Engineer: An arginine on one of the target's helices meets both chains of our antibody Fv. The target is a DUF3343 domain-containing protein from Candidatus Stercoripulliclostridium.

Target sequence: MNYLAPFKSRSEAFRLSRALNERHIASAIVNTPRSLGVSCGLTVVFDSSRLELVKELVSQLNLVSSQGIFRK

Starting design, numbered sequentially along each chain: VH: QVQLQQWGAGLLKPSETLSLTCAVYGVSISGYLWYWIRQPPGKGLEWIGEIYHNGITNYNPSLKSRVTISVDTSKNQFSLKLSSVTAADTAVYYCARELPAVPGVPSDAIDIWGQGTMVTVSS VL: DIQMTQSPSSLSASVGDRVTITCRASQSISNFLNWYQQKPGKAPKLLIYAVKYLQSGVPSRFSGSGSGTDFTLTISSLQPEDFATYYCQQSDNYPWTFGQGTKLEIK

Computed backbone of the complex, before any changes:
Amino acid sequence: MNYLAPFKSRSEAFRLSRALNERHIASAIVNTPRSLGVSCGLTVVFDSSRLELVKELVSQLNLVSSQGIFRK
Amino acid sequence: QVQLQQWGAGLLKPSETLSLTCAVYGVSISGYLWYWIRQPPGKGLEWIGEIYHNGITNYNPSLKSRVTISVDTSKNQFSLKLSSVTAADTAVYYCARELPAVPGVPSDAIDIWGQGTMVTVSS
Amino acid sequence: DIQMTQSPSSLSASVGDRVTITCRASQSISNFLNWYQQKPGKAPKLLIYAVKYLQSGVPSRFSGSGSGTDFTLTISSLQPEDFATYYCQQSDNYPWTFGQGTKLEIK
């Protein structure tokens, strides 16, 4: 898993993780790496094959604290 | 209907370890952030720390050297240990859950609280 | 740590009064400001999240406003059940911190 979706709001990170889990898609939650240069918070880690789905979920769930999506 | 029930020893001597457990009913512990918060008698609230079911923790720096928060997903429970207690640790201790995300409204508020456990550290 | 300072520390008011309580953060917390009500012997209860949004079951006489560093909780017409201690709390940066509380008493 090599893509990172950092969130300022911890509850929004969990909302995305739960949506992926409901679809049986593997993900992990980590503390947001300082190397990303964004606000502290939590980051959802997922596989590159799921990039477009994750973008769509961020939009559909209106996760407004998203700080973008990054590649490891 | 989500409910939190907490227990543990309410009377400790100095230098002992405080140990509290919070049981979660009505929802799986997985997928939410869980908190410990304390309130000394007649005083304000202090956040102790948080845990996610995968073991990620964040602690108040003022307590970090003495605090451990753990989760047991098989029992749907999480726990607090605070080592080397003193009279300054006398407080009501609460377990709590994060407010689940509301679309478009990030807040990270605290939605559901346990009943509280009074912990007294004798002098 | 972000310090949260409430004003006043205590307040006496009558049923029917309009009451305002202020909360100031030592640095910008954006809209990550929440309000809690606590009655003696009870756990705190979430009233308002993200500055202005009422938690389910909270009467519409409660409202919140502000941004950045300065925030206000308003009770438009005080009821007997509103006599309690009120806390603001920031959820912008670790550690989460609470204001010292405002005790609202019956006049």

Analyst: That is Arg10. VH Asp108 forms a salt bridge with it, while VH Leu33, VL Tyr94 and VL Trp96 rest against it. All structures and binding changes here are computed, not measured. Each trial is compared with the parent, the best design so far.

Engineer: Does binding get worse or better with VH Y32F + VL W96Y?

Analyst: Better, by the prediction, so this becomes the parent. In CDR-L3, Tyr96 keeps tryptophan's packing on target Arg10 and adds a hydrogen bond. In CDR-H1, Phe32 still grazes target Phe14 but no longer Arg18. The new bond may help, though neither substitution is tested alone.

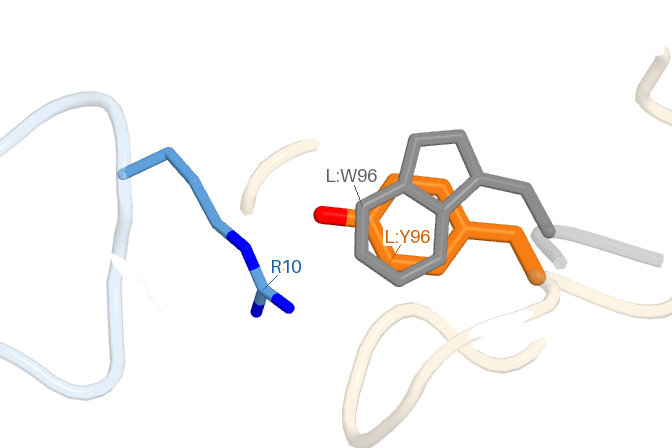
VL W96Y beside target Arg10, with the old side chain gray, the new one orange and target residues blue. These views use one predicted model apiece and draw its polar contacts as dashes; some don't hold up in repeat predictions, and the text doesn't count them.

Engineer: How does VH G104N + P106S affect the favourability of binding?

Analyst: It is predicted to drop sharply, with no reliable complex emerging. In the parent's CDR-H3, Gly104 bonds backbone to backbone with target Asn62, and Pro106 lies against Glu12, Val64 and Ser65. Glycine permits unusual turns and proline restrains them, so the loop may lose its shape.

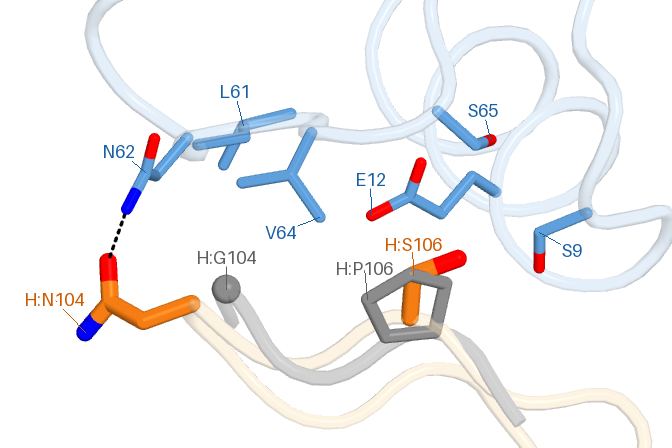
VH G104N + P106S near target Glu12, Asn62, Val64 and Ser65.

Engineer: Would the Fv bind better or worse after VH A101S + G104A?

Analyst: Far worse, the model suggests, and its placement becomes uncertain. Serine adds polarity where Ala101 touches target Ser11 and Glu12. Gly104 is replaced again, hinting that even a methyl group disturbs its bond to Asn62.

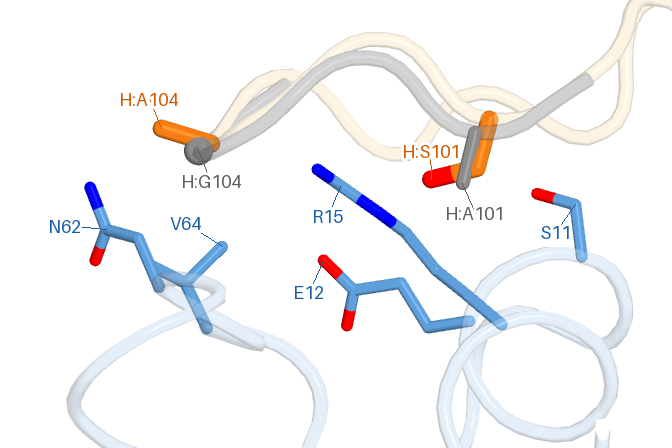
VH A101S + G104A near target Ser11, Glu12 and Asn62.

Engineer: Would VH Y52K + VL Y96L help or hurt?

Analyst: Hurt badly, as modelled, leaving no dependable pose. Tyr52 in CDR-H2 covers target Phe14 and Ile29, a greasy patch that probably suits lysine poorly. Leu96 also lacks the hydroxyl for bonding to Arg10.

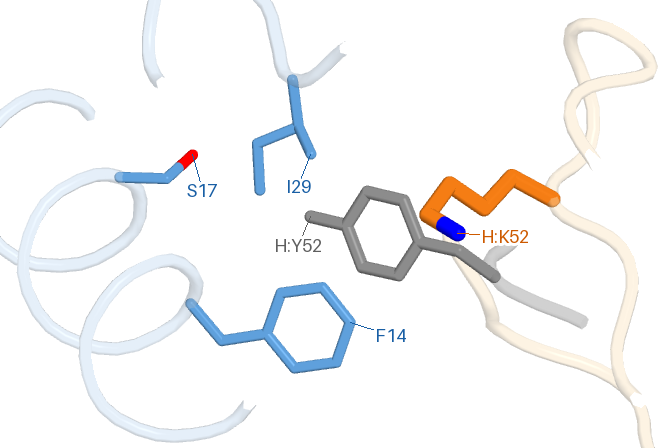
VH Y52K beside target Phe14 and Ile29.

Engineer: Is binding better after VH E98L + VL Y94L, or not?

Analyst: Better, yes, in the prediction, and both carry forward. In CDR-H3, Glu98 lies against only target Ser11, whereas leucine also reaches Arg10 and Phe14. Leu94 still packs on Arg10, and VH Glu50 now does too. VL positions 94 and 96 lose their hydrogen bonds to it, so added nonpolar packing may outweigh them.

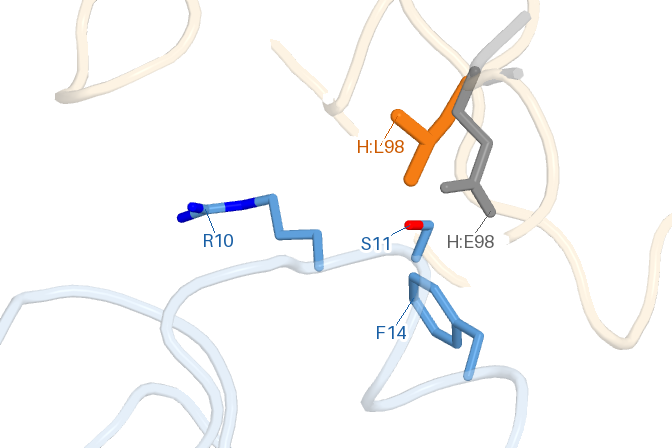
VH E98L among target Arg10, Ser11 and Phe14.

Engineer: Does binding get worse or better with VH N58G + D108N?

Analyst: Much worse, most likely; the model cannot settle on a complex. Glycine removes Asn58's hydrogen bond from CDR-H2 to target Asn31. Asp108, in CDR-H3, accepts bonds from the side chains of Ser9 and Ser11 and the backbone of Arg10 and Ser11. A negative charge suits this start of a helix, so neutral asparagine plausibly fits less well.

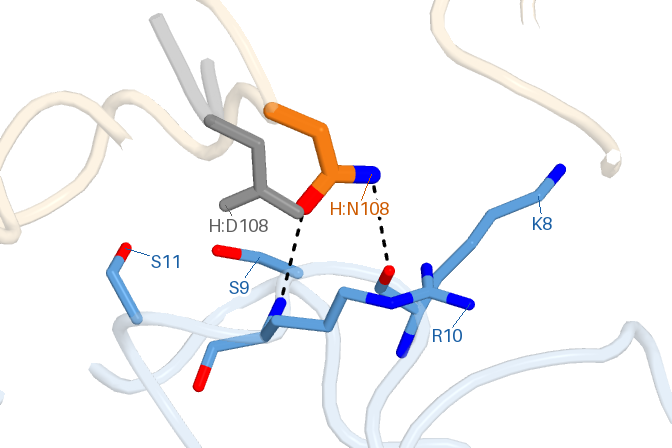
VH D108N beside target Ser9, Arg10 and Ser11.

Engineer: What does VH G104Q + VL Y96R do to the favourability of binding?

Analyst: The computed favourability falls steeply, without a trustworthy pose. Tyr96 now only brushes target Arg10, but arginine would bring like charges together. Glutamine may also upset Gly104's backbone pairing with Asn62.

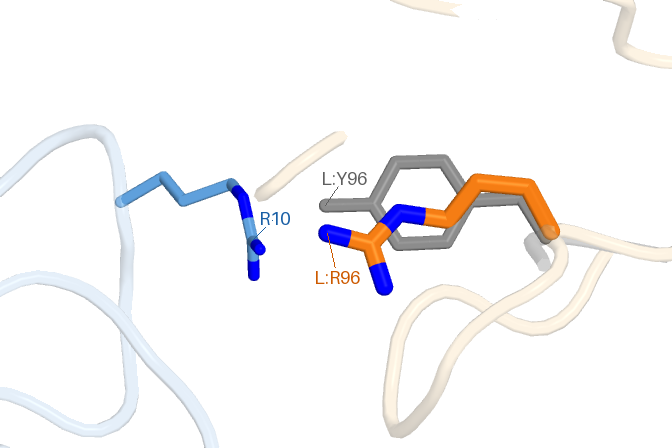
VL Y96R near target Arg10, with the variant laid onto the parent's pose.

Engineer: Would it bind better or worse after VH N58D + A101Q + VL F32E?

Analyst: Far worse, according to the prediction. Gln101 keeps alanine's contacts, reaches target Leu63 and bonds to Leu61's backbone. However, Asp58 loses the bond to Asn31, and Glu32 in CDR-L1 gives up phenylalanine's packing on Lys8. Those losses may dominate, even though glutamate could in principle pair with lysine.

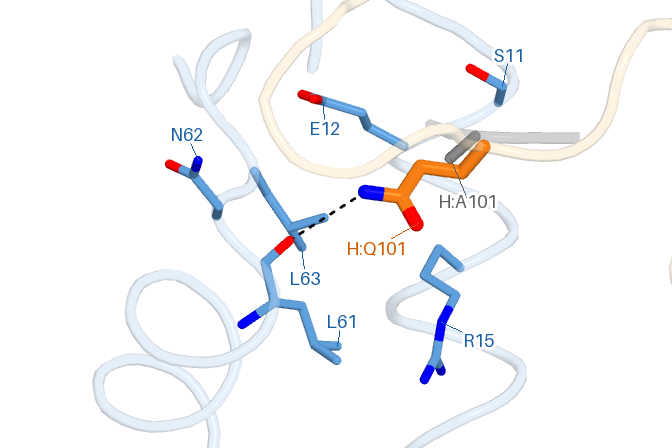
VH A101Q near target Ser11, Glu12, Arg15, Leu61 and Leu63.

Engineer: Would VH P100G + D108H help or hurt?

Analyst: It is expected to hurt greatly, and no credible pose remains. Pro100 only skims target Ser11, but may stiffen CDR-H3. Histidine is bulkier than Asp108 and lacks its negative charge, probably disrupting the bonds around Ser9, Arg10 and Ser11.

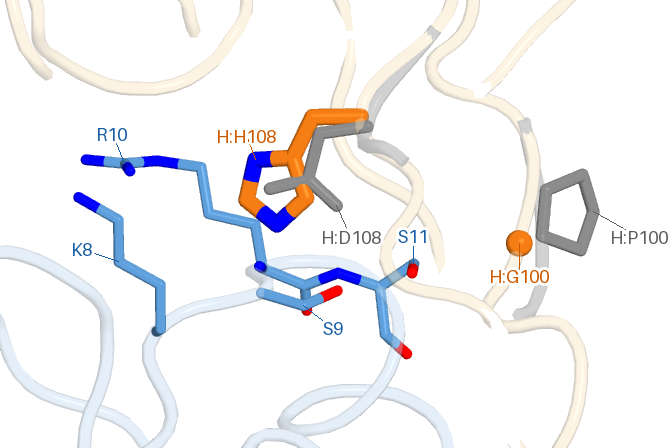
VH P100G + D108H near target Ser9, Arg10 and Ser11, with the variant laid onto the parent's pose.

Engineer: Is binding better after VH G31L + L99S, or not?

Analyst: Much better, as predicted, making this the parent. Leu31 in CDR-H1 lightly touches target Phe14 and Arg18, as glycine does, and extends to Asn21. Position 99 in CDR-H3 grazes Ser11 either way. Such faint contacts don't explain so large a gain.

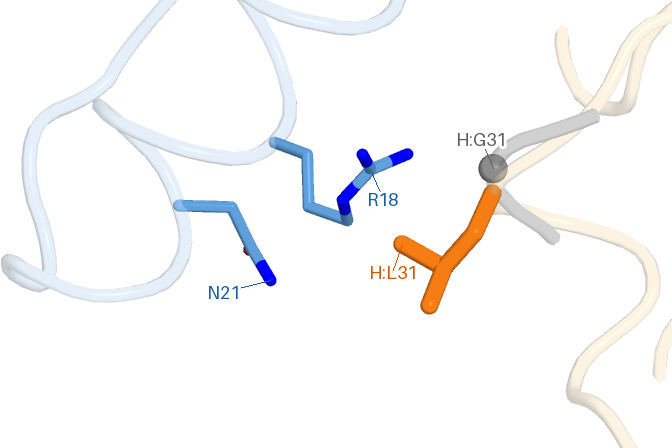
VH G31L beside target Arg18 and Asn21.

Engineer: Does binding get worse or better with VH L31A + S107I?

Analyst: Worse, most likely. Ala31 no longer reaches target Asn21, and VH Pro106 slips off Ser65. Position 107 in CDR-H3 trades a light touch on Ser9 for a backbone bond to Ser11, and VL Tyr96 bonds to Arg10 again, but these apparently do not compensate.

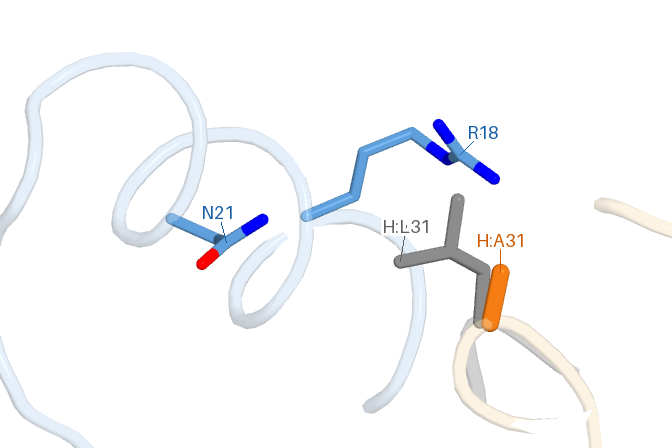
VH L31A beside target Arg18 and Asn21.

Engineer: How is the favourability of binding affected by VH P103L + VL L94Y?

Analyst: It goes down in the model. Leu103 in CDR-H3 settles on target Leu61, which proline only brushes, and VL Phe32 gains contact with Ser9. But Tyr94 leaves Arg10 and merely grazes Cys40. That lost packing, or the loss of proline's rigidity, could be responsible.

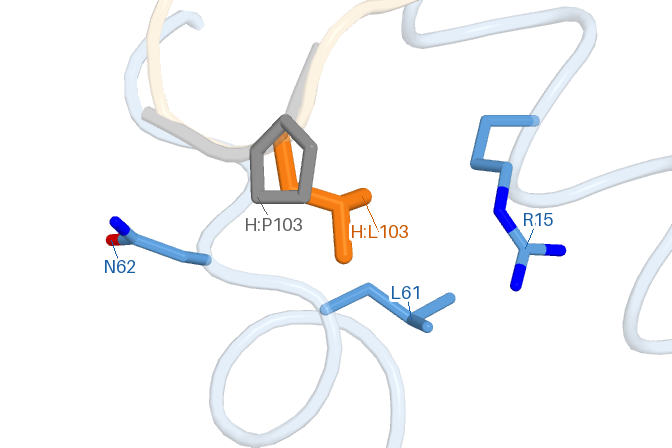
VH P103L near target Arg15, Leu61 and Asn62.

Engineer: Would it bind better or worse after VH A101G + S107A + VL L33F?

Analyst: Better, the prediction says, and all three are kept. Gly101 gives up packing on target Ser11 and Glu12, but its backbone and Pro100's now bond to Arg15, perhaps because glycine lets the loop adjust. VH Leu31 settles against Arg18 and Asn21, while VH Asn54 loses its bond to Ile29's backbone and VH Pro106 leaves Ser65. Neither Ala107 nor VL Phe33 makes lasting target contact.

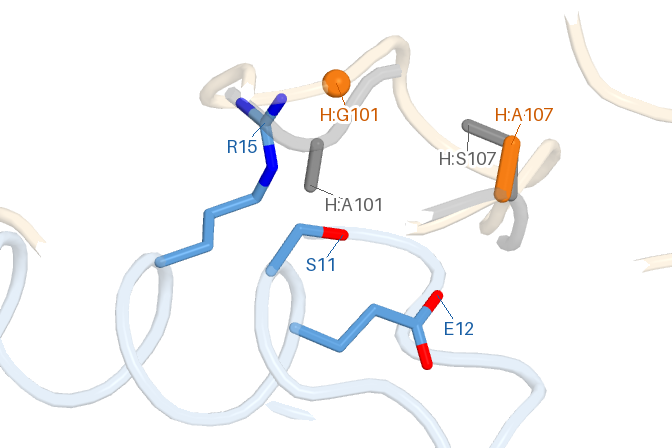
VH A101G + S107A near target Ser11, Glu12 and Arg15.

Engineer: Would VH F32S + I56L + G101R help or hurt?

Analyst: Hurt considerably, by the computation. Ser32 loses phenylalanine's packing on target Arg18, and neighbouring Leu31 loses its hold on Arg18 and Asn21. In CDR-H2, Leu56 keeps Ile29 and Val30 but exchanges Leu42 for Asn31. Arg101 loses the backbone bond to Arg15 and may repel it.

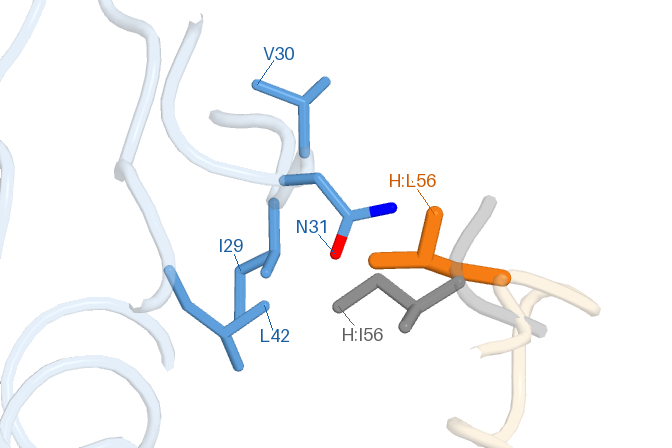
VH I56L among target Ile29, Val30, Asn31 and Leu42.

Engineer: Is binding better after VH L98Q + G101A + D108I, or not?

Analyst: No, it is predicted to be far worse, with no convincing pose. Glutamine makes Leu98's contact with target Arg10 and Ser11 polar, alanine may disturb Gly101's bond to Arg15, and isoleucine cannot reproduce Asp108's side-chain hydrogen bonds.

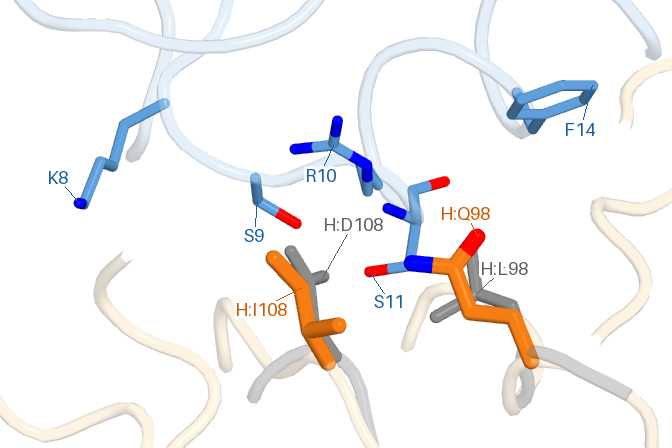
VH L98Q + D108I near target Ser9, Arg10, Ser11 and Phe14, with the variant laid onto the parent's pose.

Engineer: Which design comes out best?

Analyst: The one carrying VH G31L + Y32F + E98L + L99S + A101G + S107A and VL L33F + Y94L + W96Y. Its interface is confidently modelled, and its predicted binding is far better than the start's.

Final design: VH: QVQLQQWGAGLLKPSETLSLTCAVYGVSISLFLWYWIRQPPGKGLEWIGEIYHNGITNYNPSLKSRVTISVDTSKNQFSLKLSSVTAADTAVYYCARLSPGVPGVPADAIDIWGQGTMVTVSS VL: DIQMTQSPSSLSASVGDRVTITCRASQSISNFFNWYQQKPGKAPKLLIYAVKYLQSGVPSRFSGSGSGTDFTLTISSLQPEDFATYYCQQSDNLPYTFGQGTKLEIK

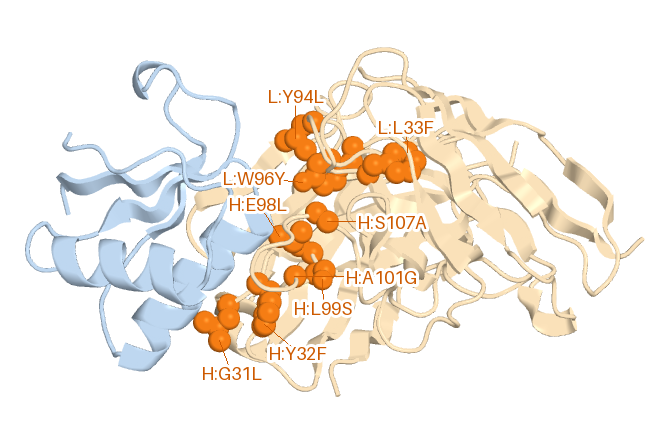
The whole final complex, with the target pale blue, the binder pale orange and side chains differing from the start as orange spheres.

Engineer: So what does this target want from a binder?

Analyst: The predictions favor surrounding Arg10 with acidic and nonpolar side chains: VH Asp108 bonding at the start of its helix, VH Glu50 forming a salt bridge, and leucines at VH 33, VH 98 and VL 94. Target Phe14 and the strand residues Ile29, Val30 and Leu42 take hydrophobic cover from VH Tyr52 and Ile56, with VH Asn58 bonding to Asn31. Arg18 takes VH Leu31 and Phe32, and Lys8 takes VL Phe32 and Asp92. In CDR-H3, glycines at 101 and 104 offer backbone bonds to Arg15 and Asn62, alongside the retained prolines.

Every variant replacing VH Gly104 or Asp108 fares far worse in the model, as does every one adding a positive charge near this arginine-rich face. Those are the changes to avoid, although each comes with other substitutions, so individual blame remains an inference.